# Redesigning an antibody against a HicA toxin

The target was a type II toxin-antitoxin system HicA family toxin from Cyanophyceae.

Target sequence: MPKKIRELKQMLRKAGFIQKPGKGSHTNWTHFLYSGRVTVSGKDKTDAKPYQEKEVIKAIQEVSRKQENEEN

Starting antibody Fv, numbered sequentially along each chain: VH: QVQLVQSGAEVKKPGSSVKVSCKASGGSFSNSIFSWVRQAPGQGLEYLGEVDPNLGYINYNKKFKGRVTITADKSTSTAYMELSSLRSEDTAVYYCARGIRTRRSSVPALAYWGQGTMVTVSS VL: DVVMTQSPLSLPVTLGQPASISCRSSQSSPFSKLLNSLNWFQQRPGQSPRRLIYKVSNRASGVPDRFSGSGSGTDFTLKISRVEAEDVGVYYCMQDDIDTITFGQGTKLEIK

Computed backbone of the complex, before any changes:
């Protein structure tokens, strides 16, 4: 089943990203270990599109990898 | 240093409500997730829900939907949990716990715990 | 609903000997390793719980190196290499997943 937009936001939050408001239903998510930002659009109760899920997962993986290197 | 100080013990009658406070110090209040966990006498830990004060997200354990209200007040650095329609089965120690995101790393939820608040529900 | 099952529920151990506690989740979460989803907590008699292990295998600050965590998928283990008197208490695993947090039943560690 596809993730809900709310679930993608929860993943980002728990991975340490900070939400900043965007235009309309957009939210922008930043992390100091992530170059750039992740934009999540759509209402919390709606289904996420595949590209949104992929982008969120990629961002979390990048941050997790960089955190592992710093903790070593 | 991170510290969570909870309000004092309560004795309540069935059908009433209780509101437990959790005053946080140390770290950024807004970069935190506050969680509530209870423990009935001789029993294990049970999650009630959580709040992110900055994002306004609140999650509840579905078992308690409709009876638990979780809030946060940034101005006083205090998180709250209110449980309504109390029953004798709600007798437990209620803990607040905190995860803090720092600039260099994430600290997962429930990294720091308050001292607990005993709530006794009896006739 | 996710169910976290610990084994054993009661663990008597001789001082200085190793101890091992298992935790199994009823569902595999593809995000458990990404989201710090598996944790271990210790609750000494009369105290609040404290976190021992996060992200499956990372020791929290101030936790002695005799504690270690391992596992993947649905099966996780907490090990204590040499049990000390201060280790008496109840140990809980916990999965932090999307929109929910679930604890195991607890394992009571006692000195024989």
């Amino acid at each position: 089943m596809p993730k809900k937009i709310r679930e993608l936001k929860q993943m980002l939050r728990k991975a340490g990203f900070i939400q900043k408001p965007g235009k309309g239903s957009h939210t922008n998510w930043t992390h100091f270990l992530y170059s750039g930002r992740v934009t999540v659009s759509g209402k919390d109760k709606t289904d996420a599109k595949p590209y949104q899920e992929k982008e969120v997962i990629k961002a979390i993986q990048e941050v997790s990898r960089k955190q592992e290197n710093e903790e070593n | 240093q991170v510290q969570l100080v909870q309000s004092g013990a309560e004795v309540k009658k069935p059908g009433s409500s209780v509101k437990v406070s959790c005053k946080a110090s140390g770290g950024s209040f807004s970069n935190s997730i506050f969680s509530w966990v209870r423990q009935a006498p001789g029993q294990g830990l049970e999650y009630l829900g959580e709040v992110d004060p900055n994002l306004g997200y609140i999650n509840y354990n579905k078992k308690f939907k409709g009876r638990v209200t979780i809030t946060a007040d940034k101005s006083t650095s205090t998180a709250y949990m209110e449980l309504s329609s109390l029953r004798s089965e709600d007798t437990a120690v209620y803990y607040c716990a905190r995860g803090i995101r720092t600039r260099r790393s994430s600290v997962p939820a429930l990294a720091y715990w308050g001292q607990g608040t005993m709530v006794t529900v009896s006739s | 609903d996710v169910v976290m099952t610990q084994s054993p529920l009661s663990l008597p151990v001789t001082l200085g000997q190793p101890a091992s506690i298992s935790c199994r989740s009823s569902q595999s979460s593809p995000f458990s390793k990404l989201l710090n989803s598996l944790n271990w907590f210790q609750q000494r008699p009369g105290q609040s719980p404290r976190r021992l292990i996060y992200k499956v295998s990372n020791r929290a600050s101030g936790v002695p190196d005799r504690f270690s965590g391992s596992g993947s998928g649905t099966d996780f283990t907490l090990k204590i290499s040499r049990v000390e008197a201060e280790d008496v208490g109840v140990y809980y695993c916990m999965q932090d997943d999307i929109d929910t947090i679930t604890f195991g039943q607890g394992t009571k560690l006692e000195i024989k």

All structures and effects on binding here are a prediction model's presumably reasonable guesses, not measurements.

## 1. Heavy D52→Y / light F31→L / light L35→V

Heavy D52 in CDR-H2 formed a salt bridge with target R13. In CDR-L1, light F31 rested on target M11, and light L35 on target A15 and I60. Together, the changes were predicted to destabilize the complex severely. No reliable binding arrangement emerged. Losing the salt bridge is a plausible cause, though the smaller light-chain residues may have contributed.

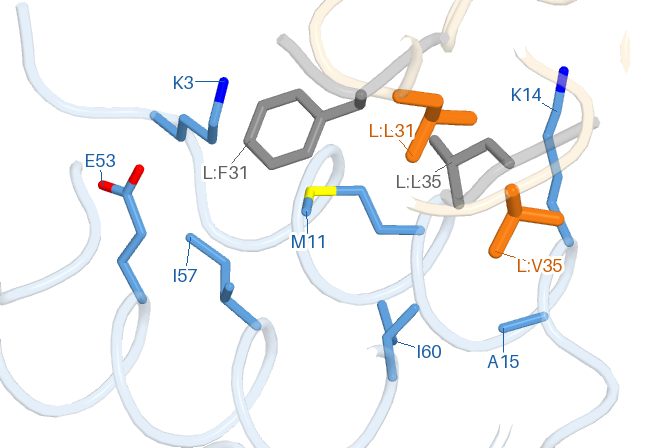
Light F31→L / L35→V near target M11, A15 and I60, with old side chains gray, new ones orange and target residues blue. Only one of the repeated predictions is pictured each time, with dashes for its possible hydrogen bonds; the description keeps to bonds found in a majority of the models.

## 2. Heavy R101→L

Heavy R101 in CDR-H3 lay against target G16. Leucine left predicted stability about the same, so the parent stayed. It touched target R13 instead, while heavy E50 lost its salt bridge to that arginine and heavy Y57 gained contact with target R6 and Q10. Gains and losses may have cancelled.

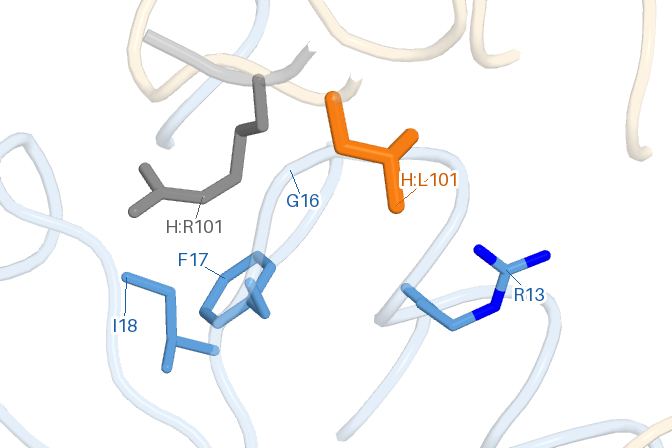
Heavy R101→L beside target R13, G16, F17 and I18.

## 3. Heavy V51→E

Heavy V51 in CDR-H2 had no lasting contact with the target. The change was predicted neither to stabilize nor to destabilize the complex and was dropped. Glutamate found no partner either, suggesting that negative charge does little unless it reaches the target's basic residues.

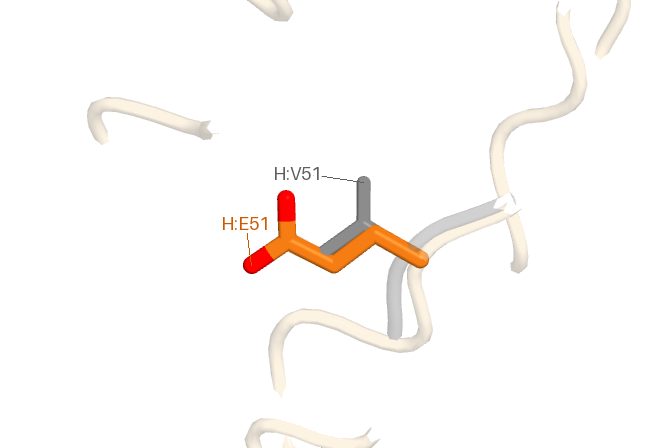
Heavy V51→E, with the parent overlaid on the new pose and no target residue close enough to draw.

## 4. Heavy P53→A / R103→V

Heavy P53 in CDR-H2 did not engage the target, and heavy R103 in CDR-H3 only grazed target F32. This pair was predicted to stabilize the complex and became the parent. Valine settled against F32, while alanine made no steady contact. A small hydrophobic group plausibly suited the aromatic ring, although removing proline could also have helped by altering its loop.

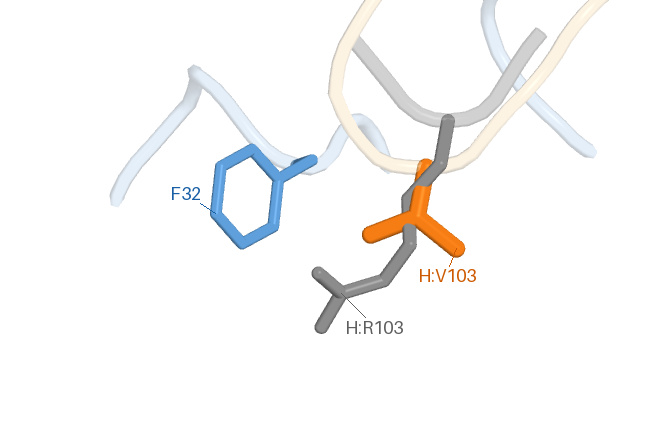
Heavy R103→V next to target F32.

## 5. Heavy R104→F / light T100→S

Heavy R104 in CDR-H3 brushed target F32, and light T100 in CDR-L3 just reached target K14. Predicted stability hardly moved, and the parent was retained. Phenylalanine made fuller contact with F32, while serine stayed marginal. More packing on this target loop apparently offered little.

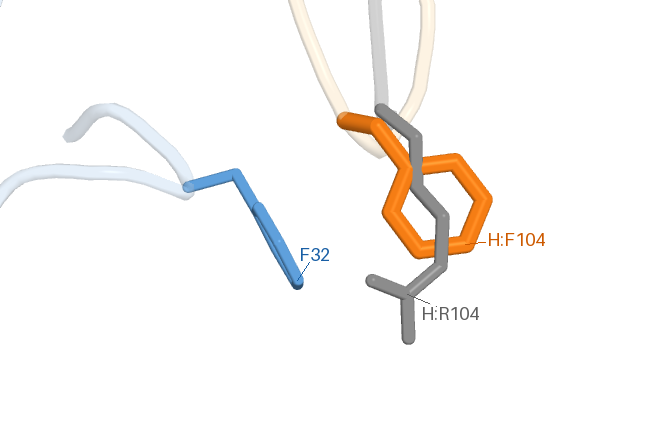
Heavy R104→F alongside target F32.

## 6. Heavy L55→D

Heavy L55 in CDR-H2 sat against target R13, Q19 and W29. Aspartate was predicted to stabilize the complex and was carried forward. It formed a salt bridge with R13 and still touched Q19. Heavy E50 switched its salt bridge from target R13 to K14, and heavy R104 paired with target E70. Matching the arginine's charge probably outweighed the lost hydrophobic contact with the tryptophan.

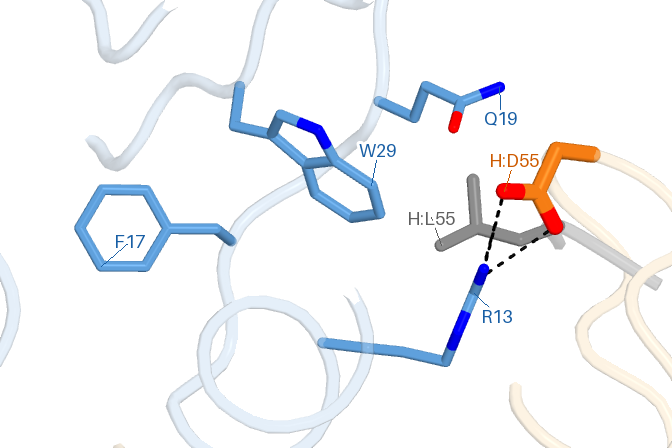
Heavy L55→D among target R13, F17, Q19 and W29.

## 7. Heavy V107→Q / light F31→D / light D96→Y

In the parent, heavy V107 in CDR-H3 touched target K14 and A15. Light F31 also leaned on K14, and light D96 in CDR-L3 formed a salt bridge with it. The combination, predicted to stabilize the complex, became the new parent.

Light D31 paired with target K3, light Y96 lay against K14, and heavy Q107 had no steady partner. Heavy N54 and Y57 gained hydrogen bonds to the target's Q19 backbone and R6, respectively. The new charge pair and tyrosine's packing on the long lysine side chain may both have helped, but their effects were not separated.

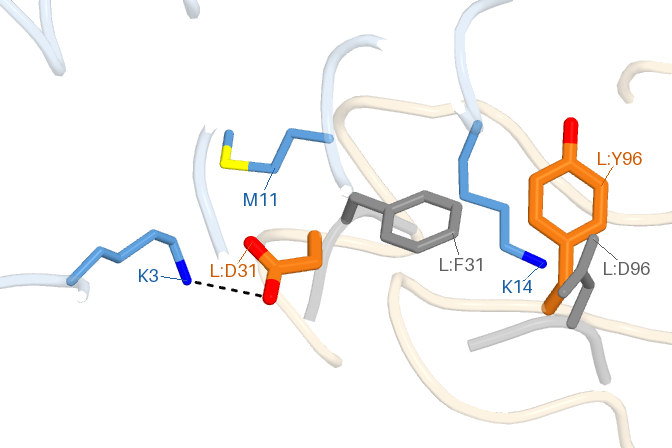
Light F31→D / D96→Y with target K3, M11 and K14.

## 8. Heavy N54→M / Q107→S

Heavy N54 in CDR-H2 hydrogen-bonded to the backbone of target Q19, whereas heavy Q107 was unengaged. The variant was predicted to destabilize the complex. Methionine touched target I18, heavy N31 lost its own contact there, and serine found no partner. Giving up the backbone hydrogen bond seems the likeliest cost, though an indirect effect of serine remains possible.

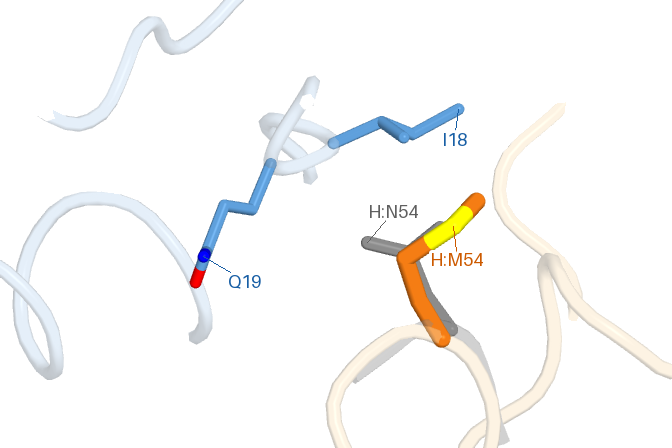
Heavy N54→M near target I18 and Q19.

## 9. Heavy V103→R / light L35→F

Heavy V103 by now only skimmed target F32, and light L35 rested on target K14 and A15. Replacing both was predicted to destabilize the complex. Yet arginine reached target F32 and L33 and paired with E70, while phenylalanine added contact with target M11 and I60. Those gains do not explain the result. The larger residues may have disturbed the fit elsewhere, since heavy N31 left target I18 and light K55 lost its hydrogen bond to target Q67.

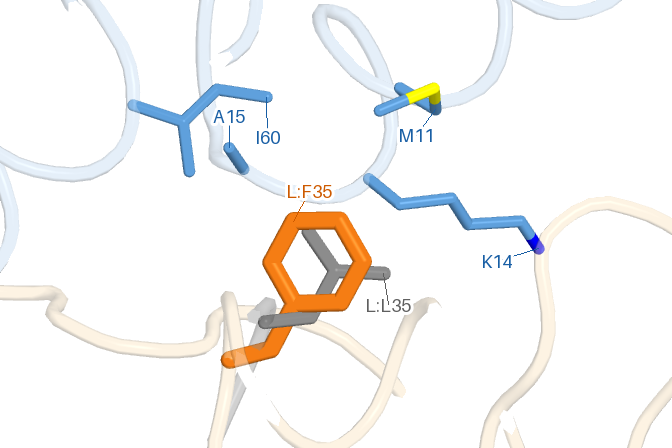
Light L35→F with target M11, K14, A15 and I60.

## 10. Light L34→S

Light L34 in CDR-L1 nestled against I57, I60 and Q61 on a target helix. This single change was predicted to destabilize the complex greatly. Serine made only glancing contact with target M11, I57 and I60. It was probably too short and polar to cover the hydrophobic patch, and new contacts from CDR-H3 did not compensate.

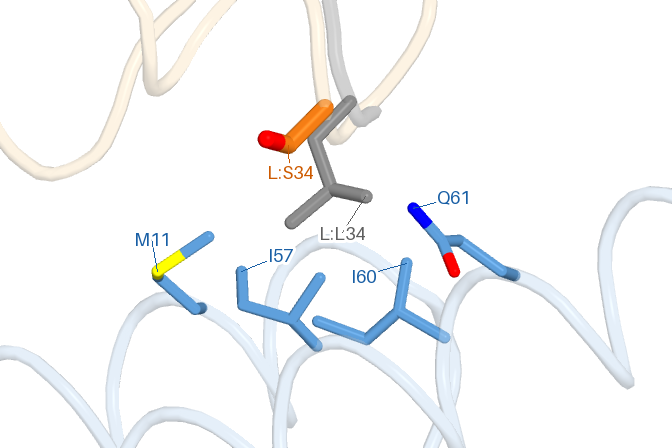
Light L34→S facing target M11, I57, I60 and Q61.

## 11. Heavy E50→D / light D31→N

Heavy E50 in CDR-H2 formed a salt bridge with target K14, as light D31 did with target K3. The complex was predicted to be about as stable as before, so neither change was kept. The shorter acid still paired with K14, and asparagine hydrogen-bonded to K3. Both sites seemed to tolerate substitutes that preserved a polar link.

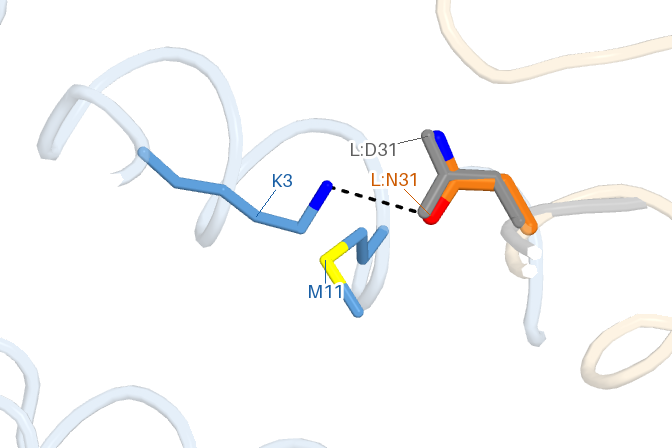
Light D31→N beside target K3 and M11.

## 12. Heavy T102→M / light D31→E / light L35→I

Heavy T102 in CDR-H3 grazed target F32, light D31 paired with target K3, and light L35 touched target K14 and A15. No clear shift in stability was predicted, and the parent stood. Glutamate kept the salt bridge and isoleucine the packing, as might be expected of such similar side chains. Methionine spread across target I18, H31 and F32 without evident benefit.

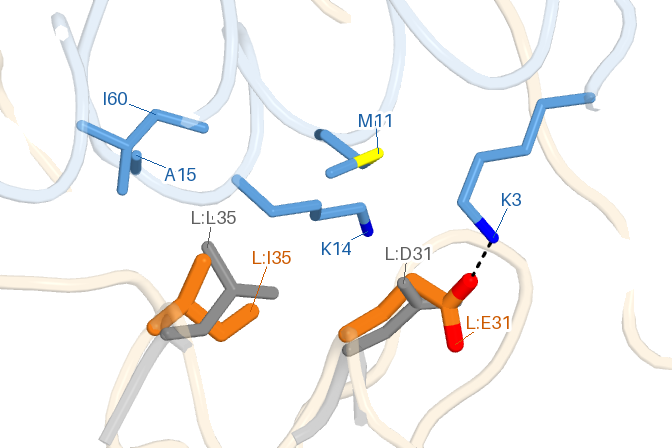
Light D31→E / L35→I near target K3, M11, K14 and A15.

## 13. Heavy R101→L / light N58→S

Although close to the like-charged target R13, heavy R101 now lay against target G16 and I18 and hydrogen-bonded to the F17 backbone. Light N58 in CDR-L2 scarcely reached target E71. These changes were predicted to destabilize the complex sharply.

Leucine moved onto R13, serine had no lasting contact, and the antibody shifted, losing the bond from heavy N54 to target Q19. The same leucine had been neutral in variant 2, so arginine may have mattered more once it held the target backbone. The light-chain change could also be responsible.

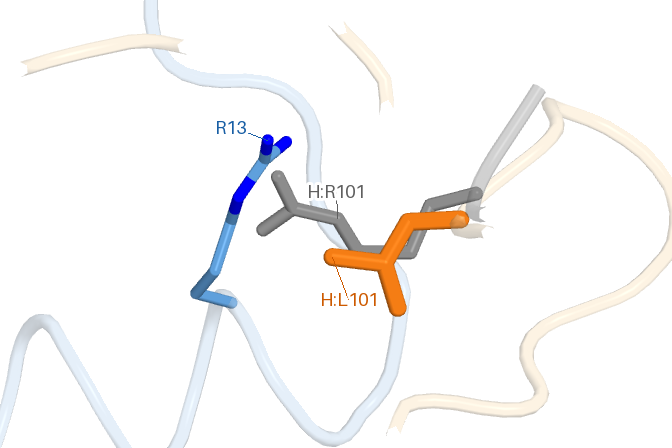
Heavy R101→L near target R13, with the parent overlaid on the new pose.

## 14. Heavy I33→M / light D31→F / light Y96→D

Heavy I33 in CDR-H1 touched target R13, light D31 paired with target K3, and light Y96 lay on target K14. The variant, which restored both light residues to their starting identities, was predicted to destabilize the complex. Methionine kept the R13 contact, phenylalanine met target M11 and K14, and aspartate regained its K14 salt bridge, but the K3 pairing vanished. This supports a role for the light-chain changes in variant 7, although methionine may have carried its own cost.

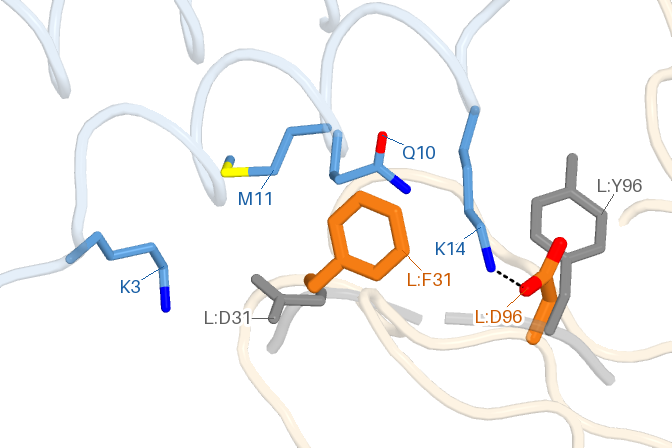
Light D31→F / Y96→D with target K3, Q10, M11 and K14.

## 15. Heavy E50→Y

Heavy E50 held target K14 through a salt bridge. Tyrosine was predicted to destabilize the complex by a wide margin, and the antibody could no longer be placed with confidence. Since aspartate had been tolerated here, the likely cause was the lost charge, the bulky ring or both.

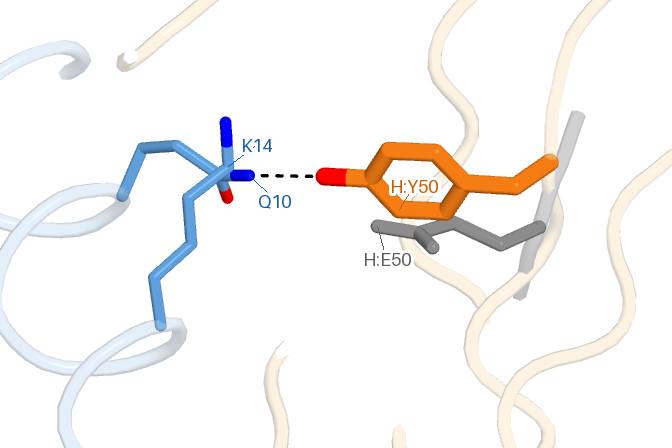
Heavy E50→Y near target Q10 and K14.

## The resulting design

Variant 7 was the best overall, carrying heavy P53→A / L55→D / R103→V / V107→Q and light F31→D / D96→Y. Together these were predicted to stabilize the complex greatly relative to the start, with a confidently modelled interface.

Final sequences: VH: QVQLVQSGAEVKKPGSSVKVSCKASGGSFSNSIFSWVRQAPGQGLEYLGEVDANDGYINYNKKFKGRVTITADKSTSTAYMELSSLRSEDTAVYYCARGIRTVRSSQPALAYWGQGTMVTVSS VL: DVVMTQSPLSLPVTLGQPASISCRSSQSSPDSKLLNSLNWFQQRPGQSPRRLIYKVSNRASGVPDRFSGSGSGTDFTLKISRVEAEDVGVYYCMQYDIDTITFGQGTKLEIK

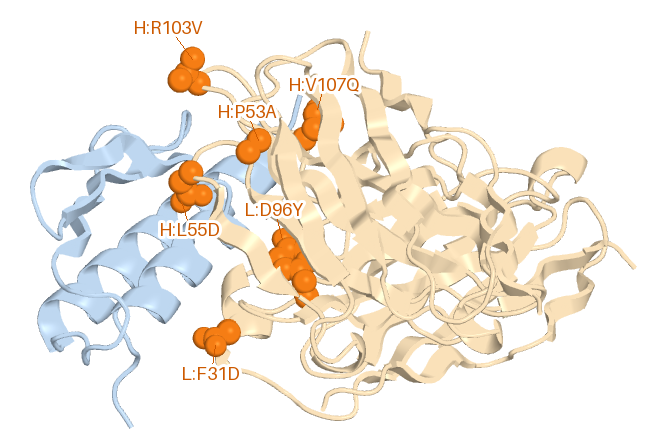
The whole final complex, with the target pale blue, the antibody pale orange and side chains that differ from the start as orange spheres.

## What this target wants

The predictions favored acidic side chains facing the target's basic helix: heavy D52 and D55 at target R13, and glutamate or aspartate at heavy 50 for target K14. Light D99 paired with target R6 but was never varied. Near target K3, light 31 accepted aspartate, glutamate or asparagine, each alongside light Y96 on target K14.

They also favored hydrophobic cover, most clearly light L34 on target I57 and I60, with leucine or isoleucine at light 35. Heavy N54 and R101, which bonded to the target backbone, and the small heavy V103 looked worth keeping, though that evidence came from combined changes.

The clearest things to avoid were a small polar residue at light 34 and a bulky neutral one at heavy 50. Extra packing around target F32 from heavy 102 or 104 brought no predicted gain, nor did an acid with no partner in reach.